The target was a sugar-binding protein from the bacterial family Rikenellaceae, or possibly one domain of it.

Target sequence: MNRLFLLISTLLLTCGHLYADYPERGQQAKKHGKKLTVKEYKTTPDGKNKWVDHVEVYNAQGQLIEEREYGDYGRSLSWRSEYFYNSKGQLEKEIIYNERNKVSKVRKYEYDSNGVCTRRLNYGANGILNSYRQFEFTYE

The binder was an antibody Fv with this starting sequence: VH: EVQLVESGPSLVKPSQTLSLTCSVTGDSVSRGLWNWIRKFPGNKLEFMGYIIRHGRTFYKPSLKSRISITRDTSKNQYFLQLNSVTAEDTATYYCARLPHPHRPGPGQKSYWGQGTSVTVSS VL: DIQMTQTTSSLSASLGDGITISCRASQDVSDELNWYQQKPDGTVKLLIYYTSNLESGVPSRFSGSGSGTDYSLTISNLEQEDIATYFCQQTEDLPWTFGGGTKLEIK

Predicted structure:
Amino acid sequence: MNRLFLLISTLLLTCGHLYADYPERGQQAKKHGKKLTVKEYKTTPDGKNKWVDHVEVYNAQGQLIEEREYGDYGRSLSWRSEYFYNSKGQLEKEIIYNERNKVSKVRKYEYDSNGVCTRRLNYGANGILNSYRQFEFTYE
Amino acid sequence: EVQLVESGPSLVKPSQTLSLTCSVTGDSVSRGLWNWIRKFPGNKLEFMGYIIRHGRTFYKPSLKSRISITRDTSKNQYFLQLNSVTAEDTATYYCARLPHPHRPGPGQKSYWGQGTSVTVSS
Amino acid sequence: DIQMTQTTSSLSASLGDGITISCRASQDVSDELNWYQQKPDGTVKLLIYYTSNLESGVPSRFSGSGSGTDYSLTISNLEQEDIATYFCQQTEDLPWTFGGGTKLEIK
């Protein structure tokens, strides 16, 4: 592994991805070896009225596999994302759904053998590649 | 309703550290994407960085050596530190919750503070 | 960094007119384009997110459109309260970046 990669590679390891997990809750799911669903409620100050605001789902390996956000006092989906990981445990694909629960965008991530993210690809709902960011490394 | 209020000094001397507080009511800083943004004389906006639900941060690369964003969830506040300021850091500073990137759909939560003017001069 | 360009820095229009404000990105931003309104008193509000979605409480006379590198904010039937500076912002890639702003004045 090139030391230059290690010194400059924090952003490149993630390709600018916002975190796909919640480390503490992922560790809880892994500790129990079970799928964990976490529903977060918003409430009135007296606690008598509440509605779902956010949902996270972790697999038995502790990885965040689904996230949802709700609006309109829990009555409507704002967005939903699914997260998929390769055999090395790296985030490989995100499927982003709109408020009608239809695919809006798919993002894919590619890595080199050292675990450095080398490409981030954006696909539209129709499966067409719309754009990507690629990192090219030159060793001298 | 949801309110964000910036507080801190209006005048800072060159080479000192600028420290600002964003106090949030009506929503929790433990969730969402909480940003610091500044507007320079001449009306240019610059995203400085954010802190998100896991306490993780991102800083604009040009500021990374001098910026720190932290939060105190018990007080429902988050903070900006900008070290080694110069006159070029003179700006109006905003704290803001911005829409979640990459995610379409209604009900996006976005709120800005009114801004606090900071002048850096000797 | 992705450069966001609003070539028109100021516009003058009459009450009841329609206007269009343009925003161009230096590369494809995959519809991750927001529009903000800053009133003269300094307050900032989100108008449009993800190219064309209207934020709650924003009048329907505001609309957004575009794709790829080219995006627009349209305001129909201008009202006095629309006097403001309008900024686009991309969130496709970090760091987030804003356009230079378009100041709207109403005669």

The site spanned a loop around L18 to Y22 and strands bearing acidic residues (E40, D53), an aromatic one (W79) and basic ones (K105, R120, R133). Binder residues are marked H: for heavy or L: for light, and target residues have no prefix. Numbering is sequential along each chain. Every structure and outcome here was computed, not measured. Each candidate was built on, and compared with, the best design so far: the incumbent.

## Candidate 1

H:Y50F, H:R56K, L:E32Q and L:L94K came together. H:Y50 had rested on L18, H:R56 and L:E32 had formed salt bridges with D21 and K105, and L:L94 had grazed G16 and R133. The set was a predicted downgrade to binding and was dropped. No reliable pose emerged, and no single replacement could be blamed.

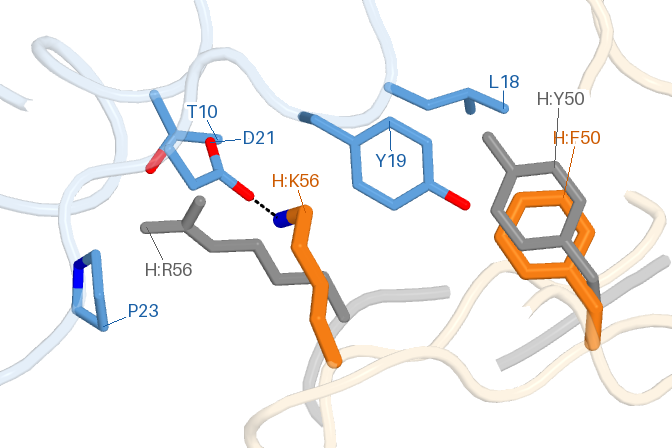
H:R56K and H:Y50F near L18, Y19 and D21, with old side chains gray, new ones orange and target residues blue. The close-ups each come from a single predicted structure, whose polar contacts are dashed; a bond that most other predictions lack is treated as absent in the text.

## Candidate 2

H:H54S replaced a CDR-H2 histidine lying against D21 and Y22. Carrying it, the modelled complex appeared far more stable, and it became the incumbent. Serine kept the Y22 contact, while H:R53 gained a backbone hydrogen bond to Y22. The smaller side chain probably let the two loops settle together.

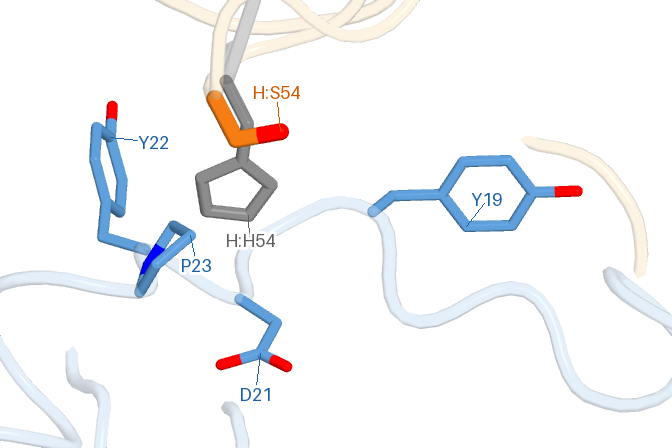
H:H54S beside Y19, D21, Y22 and P23.

## Candidate 3

The replacements were H:L33N, H:R53L, H:R103M and L:L94F. H:L33 had touched Y19, and L:L94 had brushed H17. H:R53 had engaged A20, Y22, E40 and H54, while H:R103 had lain on W79 and bonded to S81, Y83 and E94.

In the model, this left the binder worse at binding, and it was discarded. The pose shifted, and methionine kept W79 but lacked the arginine's polar bonds. Those losses may have mattered, though none was isolated.

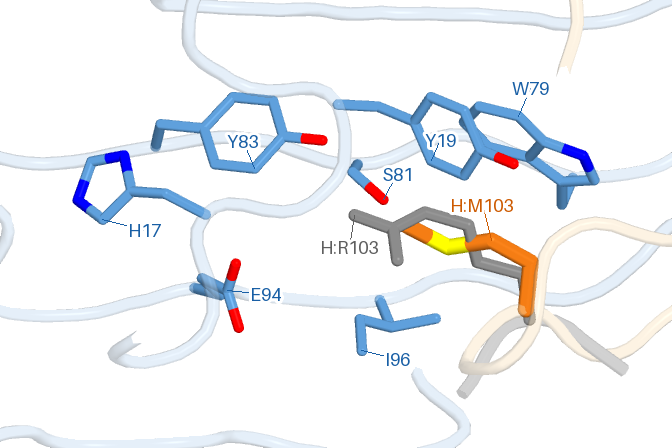
H:R103M among W79, S81, Y83, E94 and I96.

## Candidate 4

L:E32Y exchanged the CDR-L1 glutamate that paired with K105. It severely impaired predicted binding and was not kept. No dependable pose remained. Removing an acid from beside this basic patch, with nothing to compensate, was a plausible cause.

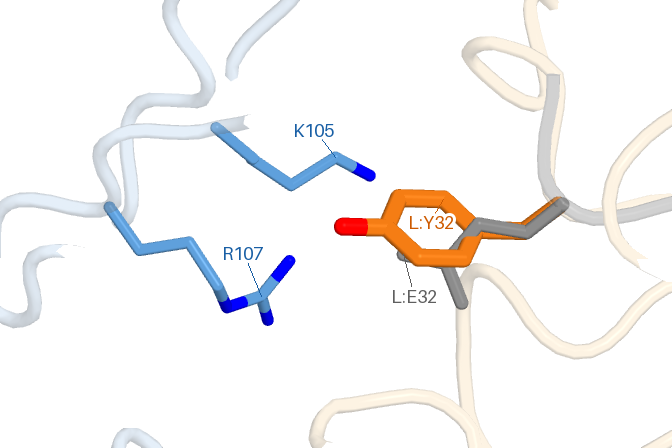
L:E32Y laid onto the earlier design's pose, near K105 and R107.

## Candidate 5

H:R103Y replaced the CDR-H3 arginine that contacted W79, S81, Y83 and E94. Predicted affinity was far lower, so the incumbent stayed. The model could not place this variant with confidence. A rigid, neutral ring probably could not stand in for a flexible cation reaching toward E94.

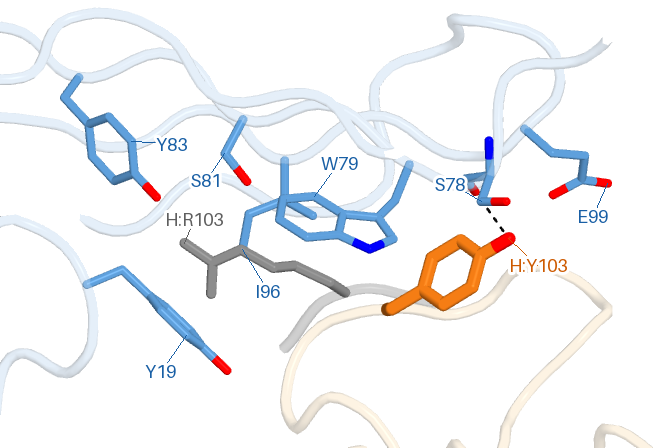
H:R103Y near W79, S81, Y83 and I96.

## Candidate 6

H:R31K changed a CDR-H1 arginine that lay against E40 and formed a salt bridge with it. Predicted binding suffered, and the replacement was dropped. Lysine paired with E40 and D53 but sat near the like charge of K42. That repulsion, or the loss of arginine's flat packing surface, may explain the result.

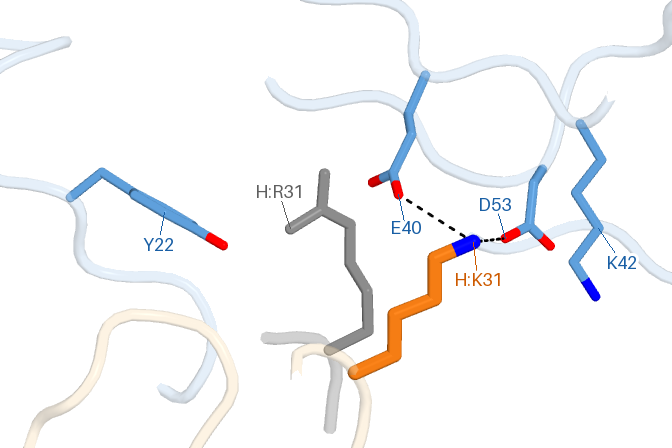
H:R31K near E40, K42 and D53.

## Candidate 7

L:D31N neutralized an aspartate with no consistent target contact. It was a computed downgrade and was set aside. Asparagine made no lasting contact either, although distant H:R53 lost its bonds to Y22 and E40. Local contacts did not explain this outcome.

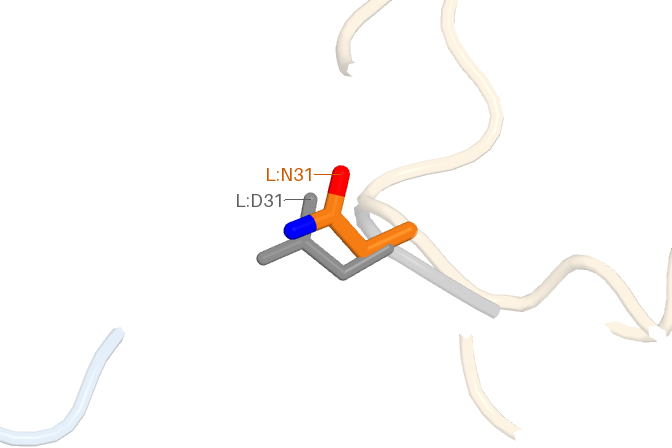
L:D31N, with no target residue close enough to draw.

## Candidate 8

H:R53L, now alone, replaced the arginine that touched A20, Y22 and H54 and paired with E40. The predicted complex appeared more stable and became the incumbent. In a shifted pose, leucine lay against D21 and Y22, and H:R31 hydrogen-bonded to H54. The E40 salt bridge was apparently dispensable here. The same replacement had been in candidate 3, so a losing group need not condemn each member.

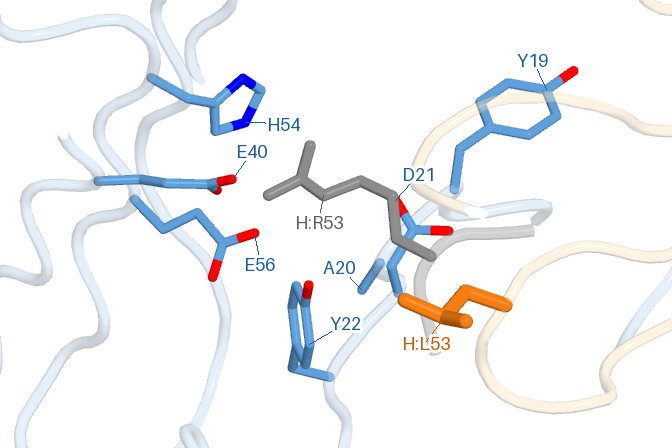
H:R53L near D21, Y22, E40 and H54.

## Candidate 9

H:S54G, H:F58Y and H:K109M were combined. H:S54 had contacted P23 and shared a backbone hydrogen bond with D21, H:F58 had skimmed H17, and H:K109 had sat near the like-charged K42. In the model, the binder became far worse at binding, and the set was rejected. It had no trustworthy pose. Glycine may have loosened CDR-H2, but its effect could not be separated from the others.

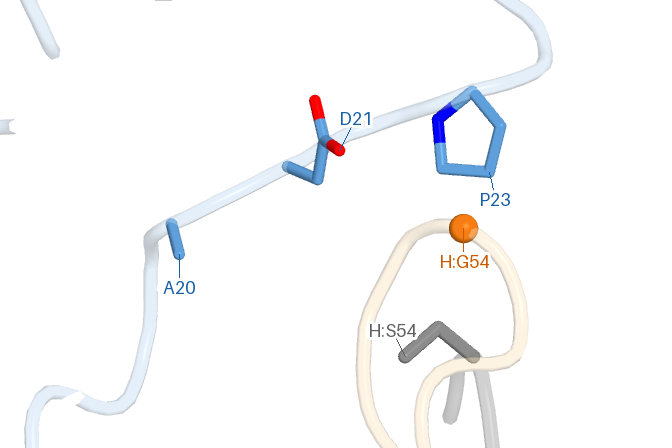
H:S54G beside A20, D21 and P23.

## Candidate 10

H:R103K shortened the arginine that now lay on W79 and paired with E67. It improved predicted binding and was carried forward. Lysine kept W79, hydrogen-bonded to S81 and formed a salt bridge with E94. Unlike methionine or tyrosine, it preserved the positive charge, and its smaller tip perhaps fitted better than arginine's.

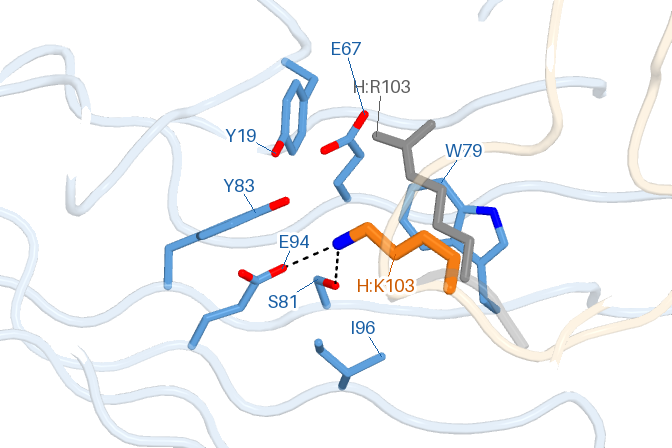
H:R103K among E67, W79, S81 and E94.

## Candidate 11

This candidate joined H:I52Y, H:L53R, L:S30D and L:E32Y. H:I52 had only grazed Y19 and D21, and H:L53 had rested on Y22. The backbone of L:S30 had bonded to K105, and L:E32 had paired with K105 and R107. Predicted affinity was higher, and all four were kept.

H:Y52 lay along L18, Y19 and A20, while the restored H:R53 bonded to Y22 and E40. L:D30 formed a salt bridge with K105 and a hydrogen bond to N130, and L:Y32 rested against K105. The new aspartate may have supplied the charge missing in candidate 4, though no replacement could claim the gain alone.

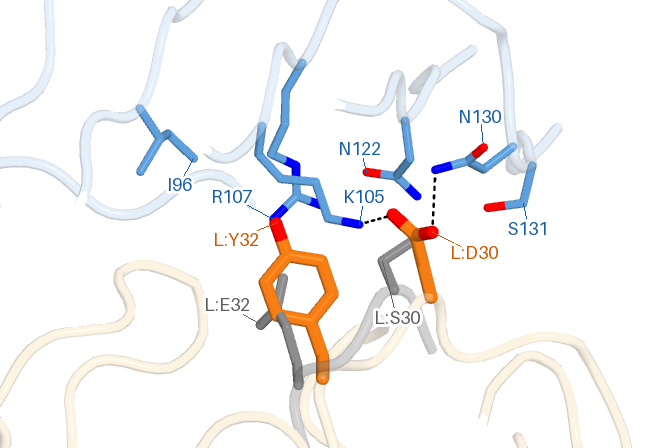
L:S30D and L:E32Y near K105, R107, N122 and N130.

## Candidate 12

The replacements were H:Y52F, H:G105Y, L:Y32R and L:L94M. H:Y52 had covered L18 to A20 and L:Y32 had lain on K105, while H:G105 had brushed S78 and E99, and L:L94 had brushed G16. A large predicted impairment followed, and the incumbent stood. No convincing pose was found. A ring in place of glycine, or an arginine facing K105, could each have been responsible.

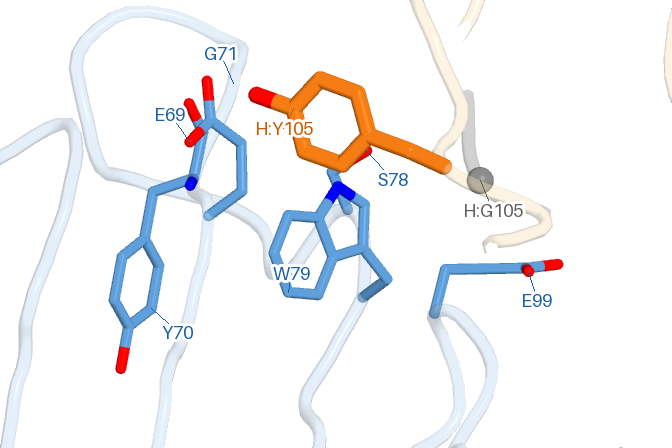
H:G105Y laid onto the earlier design's pose, near S78, W79 and E99.

## Candidate 13

H:T57L, H:P104R and H:Q108A came together. H:T57 had made no regular contact. H:P104 and H:Q108 had lightly touched S78 and W79, with the proline also skimming I96, N98 and S104. The set was a predicted upgrade and became the incumbent.

H:R104 made a backbone-to-backbone hydrogen bond with S78, lay on N98 and bonded to S104. H:H100 and H:H102 settled on W79, whereas H:L57 merely grazed L11 and H:A108 had no steady partner. Replacing proline frees a backbone NH, which may have helped, but the credit belonged to the group.

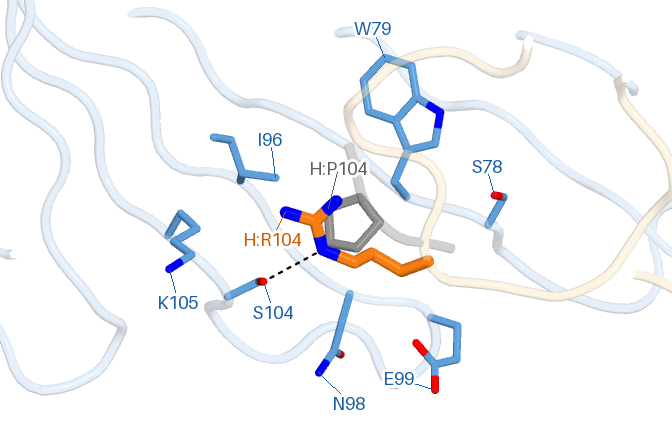
H:P104R near S78, W79, N98 and S104.

## Candidate 14

L:Q27H replaced a glutamine hydrogen-bonded to R133. The modelled complex appeared about as stable as the incumbent, which was retained. Histidine hardly reached R133, suggesting that the bond had contributed little.

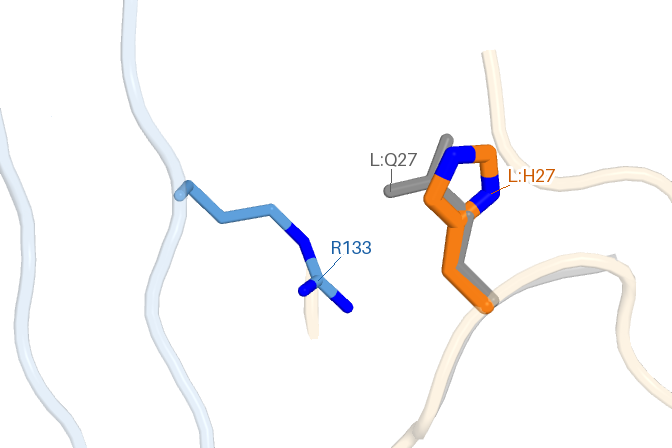
L:Q27H beside R133.

## Candidate 15

H:D27I, H:R31Y and L:Y32F were combined. H:D27 had formed a salt bridge with K42, H:R31 had lain against K42, and L:Y32 had rested on R107. In the model, binding was worse, and the set was dropped. Isoleucine had no steady contact and tyrosine only brushed E40, while phenylalanine packed against K105 and R107. The lost CDR-H1 contacts seemed the likelier cause.

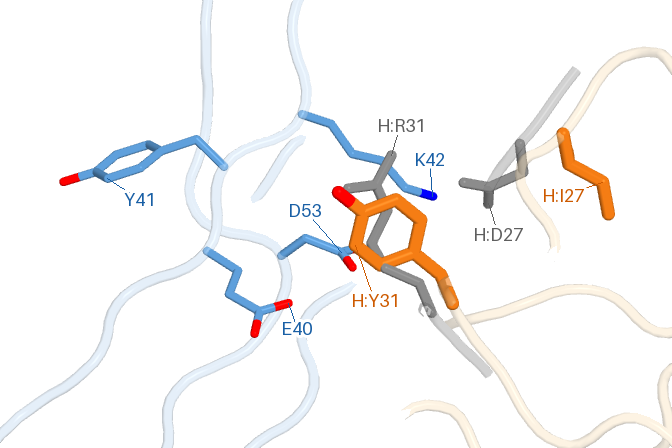
H:R31Y and H:D27I near E40, K42 and D53.

## Candidate 16

H:D27Q changed only the aspartate paired with K42. It impaired predicted binding and was not adopted. Glutamine found no stable partner, and H:K109 lost its contacts with D53, E69 and Y70. Together with the isoleucine variant, this suggested that the negative charge mattered.

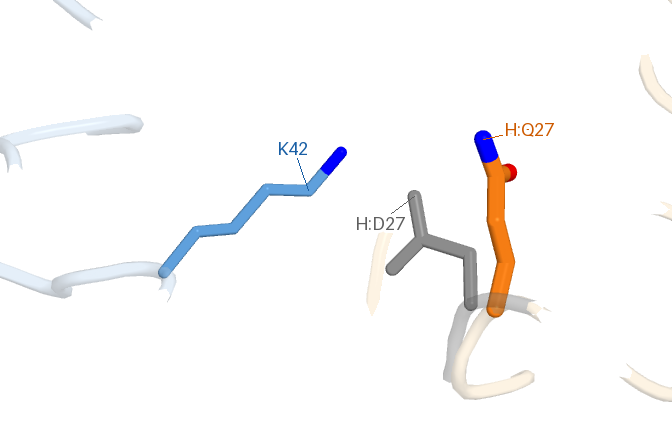
H:D27Q beside K42.

## What the predictions favor

Candidate 13 was the best design overall, with a confidently modelled interface and far better predicted binding than the start. It carried H:I52Y, H:H54S, H:T57L, H:R103K, H:P104R, H:Q108A, L:S30D and L:E32Y.

Final sequence: VH: EVQLVESGPSLVKPSQTLSLTCSVTGDSVSRGLWNWIRKFPGNKLEFMGYIYRSGRLFYKPSLKSRISITRDTSKNQYFLQLNSVTAEDTATYYCARLPHPHKRGPGAKSYWGQGTSVTVSS VL: DIQMTQTTSSLSASLGDGITISCRASQDVDDYLNWYQQKPDGTVKLLIYYTSNLESGVPSRFSGSGSGTDYSLTISNLEQEDIATYFCQQTEDLPWTFGGGTKLEIK

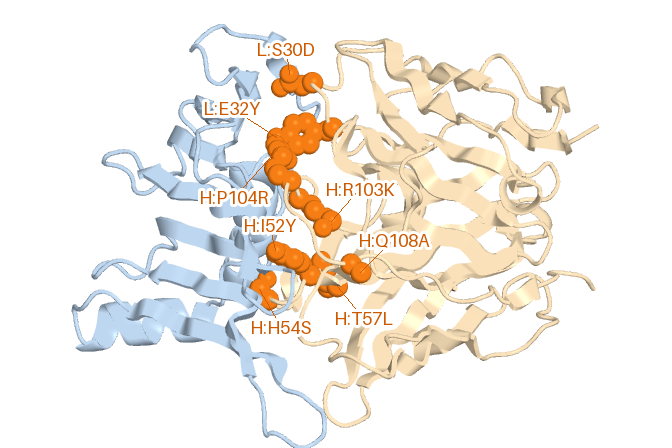
The final complex, with the target pale blue, the binder pale orange and side chains that differ from the start as orange spheres.

Along the L18 to Y22 loop, the predictions favored a small serine at H:54. Nonpolar and aromatic side chains, including H:L33, H:Y50, H:Y52 and L:W96, surrounded L18. H:53 accepted either leucine or arginine, depending on context.

Around W79, they favored lysine at H:103, although it had no prominent contact in the final model. H:H100 and H:H102 covered W79, while H:R104 and H:G105 paired with the backbone of S78.

Elsewhere they favored complementary charge. H:D27 met K42, with arginine preferred at nearby H:31, and H:R56 and H:K109 met D21 and D53. In the light chain, L:D30 and L:D31 faced K105, while L:E92 and L:D93 faced R120 and R133.

The predictions argued against tyrosine at H:103, lysine at H:31, neutralizing H:D27 or L:D31, and giving up the acid at L:32 without another nearby to meet K105.